Antibody substitutions at the surface of a Roadblock/LAMTOR2 protein

Our target is a Roadblock/LAMTOR2 domain-containing protein from Streptomyces nanshensis, or possibly one domain of it. The site takes in a helix at the amino terminus, a second helix from late in the sequence, and nearby loops.

Here is the target: MNWVMDNLTQEKGVMHAVLLSGDGLKLAHSNTLTCYTDGCRHKSESACPQAGADRLAAKASGINSLARVSEHEFPGAADLKPRKVMVDLDGHTLLVFSGAARSSVVVFLEAEFTSAEVSVATSATIKVINGLREKLSARERTDHPRRS

And here is the starting antibody Fv: VH: DVQLQESGPSLVKPSQTLSLTCSVTGDSITSYSWSWIRKFPGNRLEYMGYVDRGGNTNYNPSLKSRISITRDTSKNQYYLDLNSVTTEDTATYYCANRNGAYWGQGTLVTVSA VL: DIVLTQSPATLSVTPGNSVSLSCRASQSVSFELHWYQQKSHESPRLLIKAADTRMSGIPSRFSGSGSGTDFTLSINSVETEDFGMYFCQQSDTPSLTFGGGTKLEIK

Structure prediction before any mutation:
Amino acid sequence: MNWVMDNLTQEKGVMHAVLLSGDGLKLAHSNTLTCYTDGCRHKSESACPQAGADRLAAKASGINSLARVSEHEFPGAADLKPRKVMVDLDGHTLLVFSGAARSSVVVFLEAEFTSAEVSVATSATIKVINGLREKLSARERTDHPRRS
Amino acid sequence: DVQLQESGPSLVKPSQTLSLTCSVTGDSITSYSWSWIRKFPGNRLEYMGYVDRGGNTNYNPSLKSRISITRDTSKNQYYLDLNSVTTEDTATYYCANRNGAYWGQGTLVTVSA
Amino acid sequence: DIVLTQSPATLSVTPGNSVSLSCRASQSVSFELHWYQQKSHESPRLLIKAADTRMSGIPSRFSGSGSGTDFTLSINSVETEDFGMYFCQQSDTPSLTFGGGTKLEIK
Repeated sequence: MNWVMDNLTQEKGVMHAVLLSGDGLKLAHSNTLTCYTDGCRHKSESACPQAGADRLAAKASGINSLARVSEHEFPGAADLKPRKVMVDLDGHTLLVFSGAARSSVVVFLEAEFTSAEVSVATSATIKVINGLREKLSARERTDHPRRS
Repeated sequence: DVQLQESGPSLVKPSQTLSLTCSVTGDSITSYSWSWIRKFPGNRLEYMGYVDRGGNTNYNPSLKSRISITRDTSKNQYYLDLNSVTTEDTATYYCANRNGAYWGQGTLVTVSA
Repeated sequence: DIVLTQSPATLSVTPGNSVSLSCRASQSVSFELHWYQQKSHESPRLLIKAADTRMSGIPSRFSGSGSGTDFTLSINSVETEDFGMYFCQQSDTPSLTFGGGTKLEIK
């Protein structure tokens, strides 16, 4: 799964990608995330990218939680679910996309919200989500009805 | 805008190390993951490996014992070292970014005594 | 390793006609299948990424379709500049792999 997140960072402007579970735990991350401490000496070790991914995951989980609560603010909309949250950070864009089993894919870009880079990254992320949906659905069926 | 150029020897003797350089202009080498790909006689392409933006590598298992891909961010270059070459390593070698948007022109390397 | 099998190996076509090139993966690669063109004495050129997304500057006569294990590159109304080699490549699973190629040649 880290490989899949790394594939997203191959799109122009995409700096980081993280996969979250429905309860906000990080399931996978791109190898592009770093420790915030001072150019971490463990750059070649998985621990530094993991720490950076954990921080991004925590922020994105908080954003998702607020988006889910806001659905209660609309009359007759109690069954609505957020599909995408976009945060425009002036020269940077944070995207949080809903996936299967309440999972989420988080993409952080160094690109303007209106740019072609954000549009391309959105399409790429939707394809990743659809591919993950197929894999996760197959795993759920295998785990539940039978175990080989 | 982004341009890649391979450089290195066109002839290498068996058992030696094949060393190639890819020079990148138009963007920083830290903006992408960078690959080496080769084309054998007969039009077969082989993905040799890549180095990602964090400096981590992924190599084709068939080459893993012989291949090294490194980079020098101060020179905006990345490198291929392929050890213990044989005539089967004769190919055109390309540098490219991992997603295939940018390619060098390729360099033919012949391995012969 | 994921094996990509391209068929046919050679495809002869009269300019103006349409063709389809096939790529079959040994296991699912989801949408992570890409198409390249390589003309004589040129570097490979990415045409279609992620099964169906045409790259900027690629003529609309090129289109891709498929997911999972079966993928198709279609060229509507082949032009003389389209002759050359076509390769599929997968990025779903390490190690990255190419198909064996299809040569598109004039009939």

The structures are computed, and every change in binding you will hear about is a prediction rather than a measurement. Antibody residues carry HC or LC, for heavy or light chain, and are numbered sequentially along each chain; unlabelled residues are the target's. Each mutant is built on, and compared with, the best design so far, which we call the template.

At the outset, both chains surround Trp3. The heavy chain also reaches Asn7, Gln10, Met15 and Asn31, while light-chain contacts include Glu11, Lys127 and Lys135.

We begin with HC Arg98Lys/LC Asp52Trp, which by the model's reckoning is a far weaker binder than the template. HC Arg98, in CDR-H3, lies against Trp3 and Gln10 and hydrogen-bonds to Asn7, while LC Asp52, in CDR-L2, forms a salt bridge with Lys127. Lysine lacks arginine's flat, multi-donor guanidinium group, and tryptophan has no charge. Either could matter, but the mutant cannot be placed reliably on the target, so its contacts are unknown.

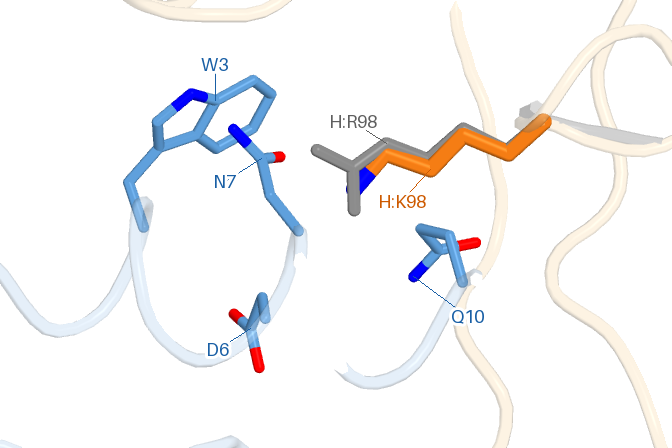
HC Arg98Lys is laid onto the template's pose near Trp3, Asn7 and Gln10, with the old side chain gray, the new one orange and target residues blue. Throughout, dashed lines are the polar contacts of just the one model drawn; a bond that most other predictions lack is treated as absent in the text.

Next is HC Ser33Asp/LC Asp92Tyr, which one would expect to bind more tightly than the template. HC Ser33, in CDR-H1, already hydrogen-bonds to Gln10; aspartate keeps that bond, adds a backbone one and presses against the glutamine. HC Arg53 also picks up a bond to the backbone of Thr9. In CDR-L3, LC Tyr92 gives up the salt bridge to Lys135 but retains the backbone bond to Trp3. The fuller grip on Gln10 may outweigh the lost charge pair, though we cannot separate the two substitutions. This becomes the template.

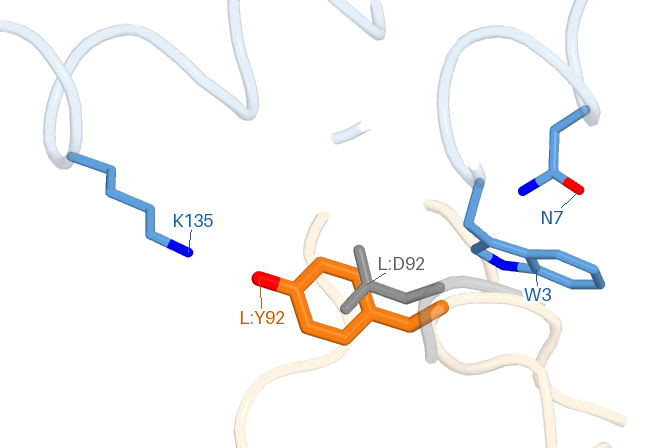
LC Asp92Tyr is shown with Trp3, Asn7 and Lys135.

For HC Asp52Asn/HC Asn99Ser, the predicted outcome is a loss in engagement. In this template HC Asp52, in CDR-H2, hydrogen-bonds to Tyr36, whereas the neutral asparagine only grazes Asn31. HC Asn99, in CDR-H3, rests on Gln10 and bonds to its backbone, which the shorter serine hardly reaches. Elsewhere, Asp6 gains a salt bridge with HC Arg98 but sits close to the like charge of HC Asp33, and LC Phe31 comes off Lys127. The damage may be spread across the interface. We keep the template.

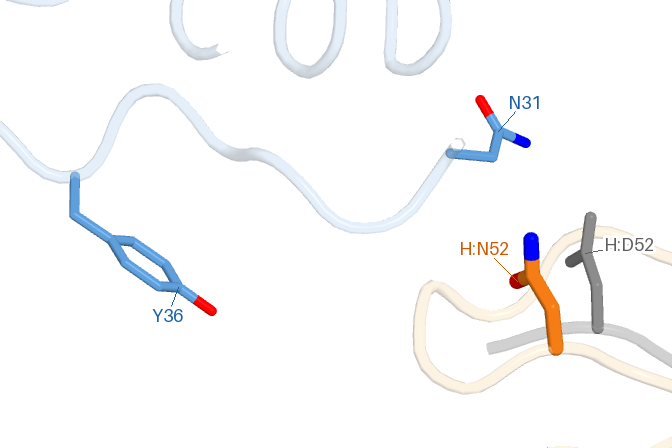
HC Asp52Asn is shown with Asn31 and Tyr36.

By the model's reckoning, HC Asn56Thr/HC Asn99Gly is about as good a binder as the template. HC Asn56, in CDR-H2, lies against Tyr36, which threonine merely brushes. Glycine at HC 99 gives up the bond to Gln10, and HC Asp33 stops packing there too. The contacts do not explain why this costs so little, but HC Asn99 seems dispensable in this setting. The template stays.

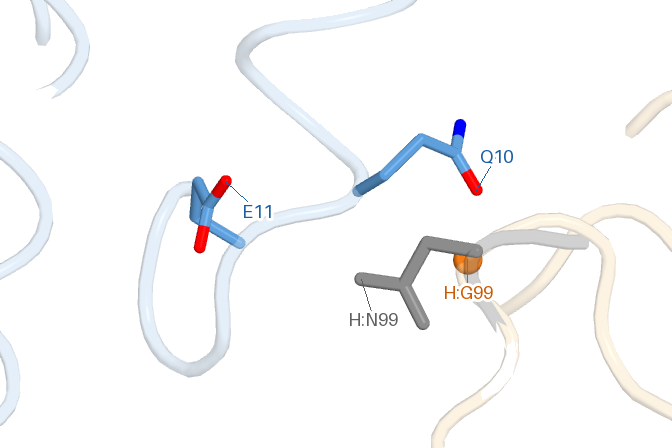
HC Asn99Gly is shown with Gln10 and Glu11.

One would expect HC Asn58Tyr/LC Glu32Tyr to hold the target more tightly than the template does. HC 58, in CDR-H2, has no lasting contact before or after. In CDR-L1, LC Glu32 scarcely meets Asn7, whereas tyrosine packs against it, and the neighbouring LC Phe31 gains Val128, although HC Asp33 packs less on Gln10. An aromatic ring plausibly fills this space better than a carboxylate, but an indirect effect of HC Tyr58 remains possible. Both substitutions go forward.

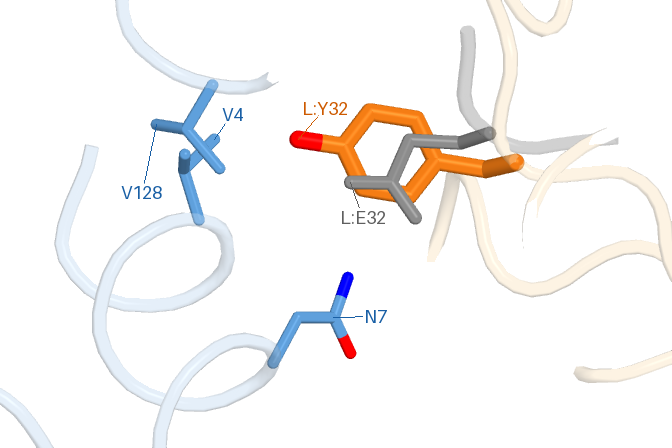
LC Glu32Tyr is shown with Val4, Asn7 and Val128.

With HC Gly54Pro/HC Asn56Gly, both in CDR-H2, the computed outcome is an improvement in engagement. Both old residues now only skim Tyr36. Proline settles against Asn31 and Tyr36, while the new glycine makes no steady contact. HC Tyr32 and HC Asp33 close in on Gln10; in exchange, HC Arg53 drops a bond to Thr9, LC Tyr32 eases off Asn7, and LC Leu96 eases off Trp3. Proline may stiffen the loop while glycine lets it turn comfortably. The pair joins the template.

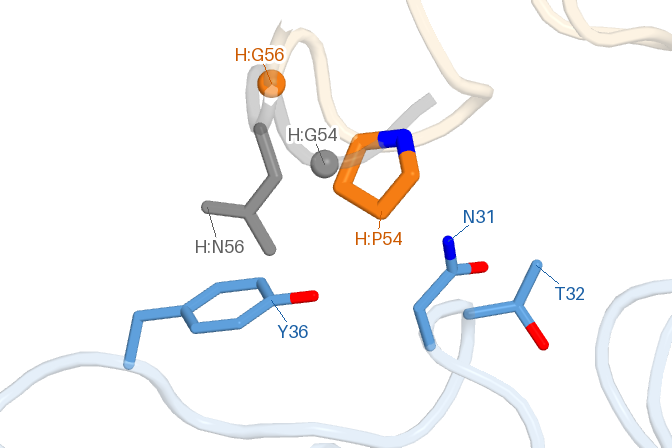
HC Gly54Pro and HC Asn56Gly are shown with Asn31, Thr32 and Tyr36.

The model makes HC Tyr50Ser/HC Arg53Trp a much weaker binder than the template. In CDR-H2, HC Tyr50 packs against Trp3, and HC Arg53 lies on Thr32 while bonding to the backbone of Thr9 and Val14. Serine offers no ring, and tryptophan is poorly equipped to donate several hydrogen bonds. No dependable pose emerges, so these explanations rest on chemistry alone. Neither substitution is kept.

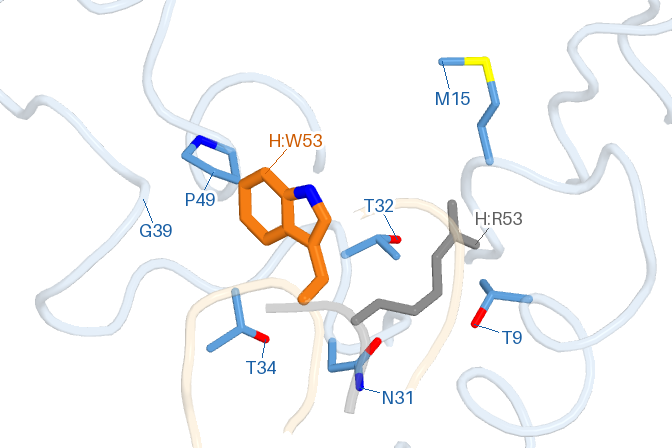
HC Arg53Trp is shown with target residues including Thr9, Met15, Asn31 and Thr32.

One would expect HC Tyr50Gly/LC Asp52Met to bind far more weakly than the template. Glycine leaves Trp3 without its tyrosine partner, and methionine cannot replace the salt bridge to Lys127; neither stays in contact with the target. The heavy chain gains some contacts with Asn31 and Thr9, but its hold on Gln10 loosens. Both positions have now featured in two large predicted losses, suggesting that the ring and the charge matter, although neither is changed alone. We stay with the template.

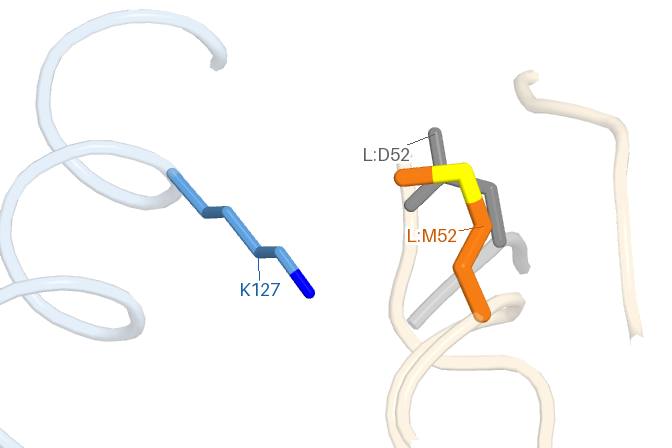
LC Asp52Met is shown with Lys127.

For HC Arg53Ser/HC Asn99Ser, the modelled result is a loss in engagement. Serine at HC 53 falls short of the backbone of Thr9 and Val14, only brushing Asn31 and Thr32, and serine at HC 99 gives up the bond to Gln10. Since glycine at HC 99 is tolerated in an earlier template, the arginine is the likelier cause, though both mutants carrying HC Ser99 fare worse. The template is unchanged.

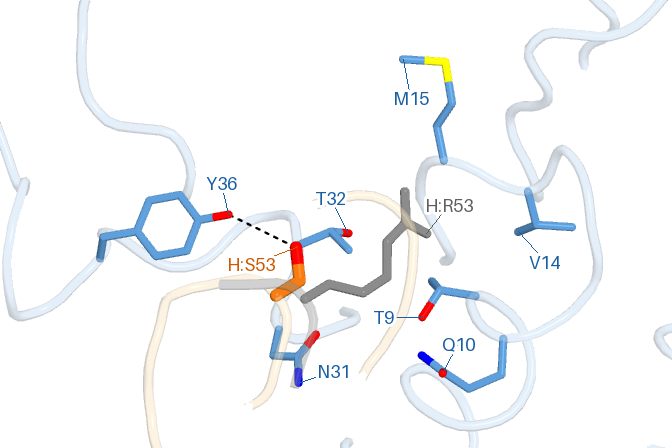
HC Arg53Ser is shown with target residues including Thr9, Val14, Asn31 and Thr32.

By the model's reckoning, HC Tyr32Asp/HC Pro54His binds far less well than the template. HC Tyr32, in CDR-H1, lies against Gln10 and Lys12, and HC Pro54 against Asn31 and Tyr36. Aspartate removes a broad ring and puts a second acid beside HC Asp33, while histidine trades proline's compact rigidity for bulk. The mutant's placement is too uncertain to tell us which matters more, and we set it aside.

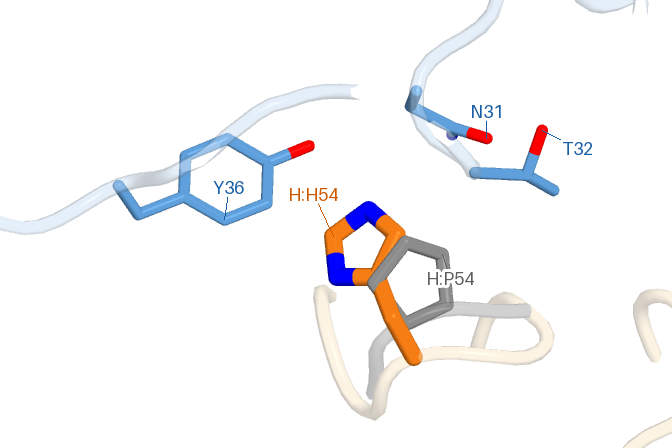
HC Pro54His is laid onto the template's pose near Asn31, Thr32 and Tyr36.

One would expect HC Arg53Ser/HC Pro54Tyr to bind much more weakly than the template. Serine again loses the arginine's backbone bonds and hardly meets Thr32. Tyrosine keeps proline's contacts with Asn31 and Tyr36 and even adds Thr34, so touching more of the target is evidently not enough. The drop exceeds that of the other HC Arg53Ser mutant, hinting that proline contributes through loop shape. The template stands.

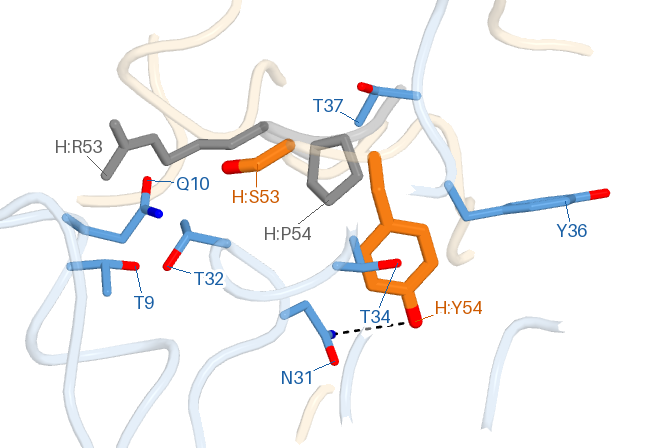
HC Pro54Tyr and HC Arg53Ser are shown with target residues including Thr9, Asn31, Thr32, Thr34 and Tyr36.

The predicted outcome of HC Arg53Thr/LC Asp52Leu is a large loss in engagement. Threonine is probably too short to bridge the backbone of Thr9 and Val14 as arginine does, and leucine offers Lys127 no countercharge. The model finds no trustworthy arrangement for the complex, but the result agrees with the earlier changes at both positions. Neither goes forward.

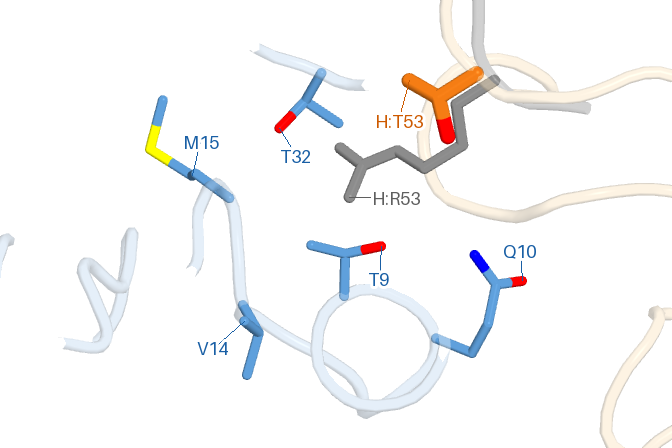
HC Arg53Thr is shown with target residues including Thr9, Val14 and Thr32.

As the model has it, HC Arg98Lys/LC Pro94Thr is a far weaker binder than the template. HC Arg98 and LC Pro94, in CDR-L3, both pack against Trp3, so this pair disturbs two of its partners at once, along with the bond to Asn7. The new contacts cannot be read with confidence. Both mutants containing HC Lys98 behave this way, which suggests that positive charge alone is insufficient there. We retain the template.

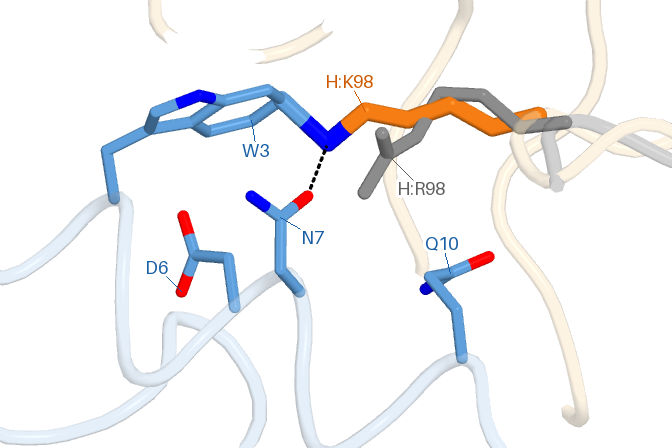
HC Arg98Lys is shown with Trp3, Asp6, Asn7 and Gln10.

One would expect HC Asn99Gly/LC Leu96Glu to bind far less tightly than the template. Glycine again gives up the bond to Gln10, and HC Tyr32 and HC Asp33 lose contacts there, despite gains by CDR-H2 at Tyr36 and Thr9. LC 96, in CDR-L3, only grazes Trp3 as either residue. Given the earlier tolerance of HC Gly99, the suspect is the glutamate, perhaps because it brings charge into a sheltered, nonpolar spot, though the template has changed in between. The pair is not kept.

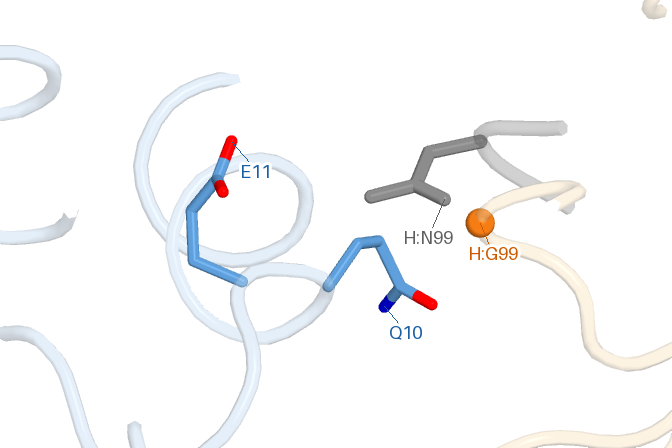
HC Asn99Gly is shown with Gln10 and Glu11.

The best design overall therefore carries HC Ser33Asp/Gly54Pro/Asn56Gly/Asn58Tyr and LC Glu32Tyr/Asp92Tyr. Its interface is modelled with confidence, and it is predicted to bind far better than the starting antibody.

Here is its sequence: VH: DVQLQESGPSLVKPSQTLSLTCSVTGDSITSYDWSWIRKFPGNRLEYMGYVDRPGGTYYNPSLKSRISITRDTSKNQYYLDLNSVTTEDTATYYCANRNGAYWGQGTLVTVSA VL: DIVLTQSPATLSVTPGNSVSLSCRASQSVSFYLHWYQQKSHESPRLLIKAADTRMSGIPSRFSGSGSGTDFTLSINSVETEDFGMYFCQQSYTPSLTFGGGTKLEIK

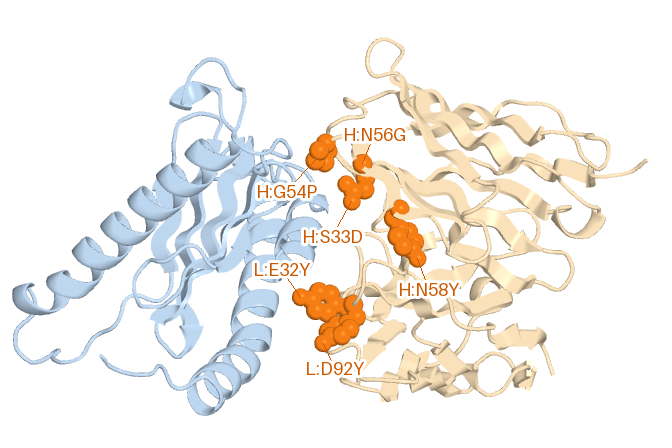
The whole final complex is shown with the target pale blue, the antibody pale orange and the side chains that differ from the start as orange spheres.

So what does this target want? Remembering that every substitution comes in a pair, the predictions favor enclosing Trp3 with HC Tyr50, LC Pro94 and HC Arg98, the last also bonding to Asn7. They favor an aromatic ring at HC 32 and an aspartate at HC 33 around Gln10. In CDR-H2, they favor aspartate at HC 52, a long hydrogen-bond donor, arginine, at HC 53 for the backbone of Thr9 and Val14, and compact proline at HC 54 against Asn31 and Tyr36. Lys127 appears to want an acid at LC 52, whereas the salt bridge to Lys135 can be given up. The predictions argue against replacing either arginine, shrinking HC Tyr50, putting a bulky ring at HC 54 or a hydrophobic residue at LC 52, and bringing an acid into LC 96.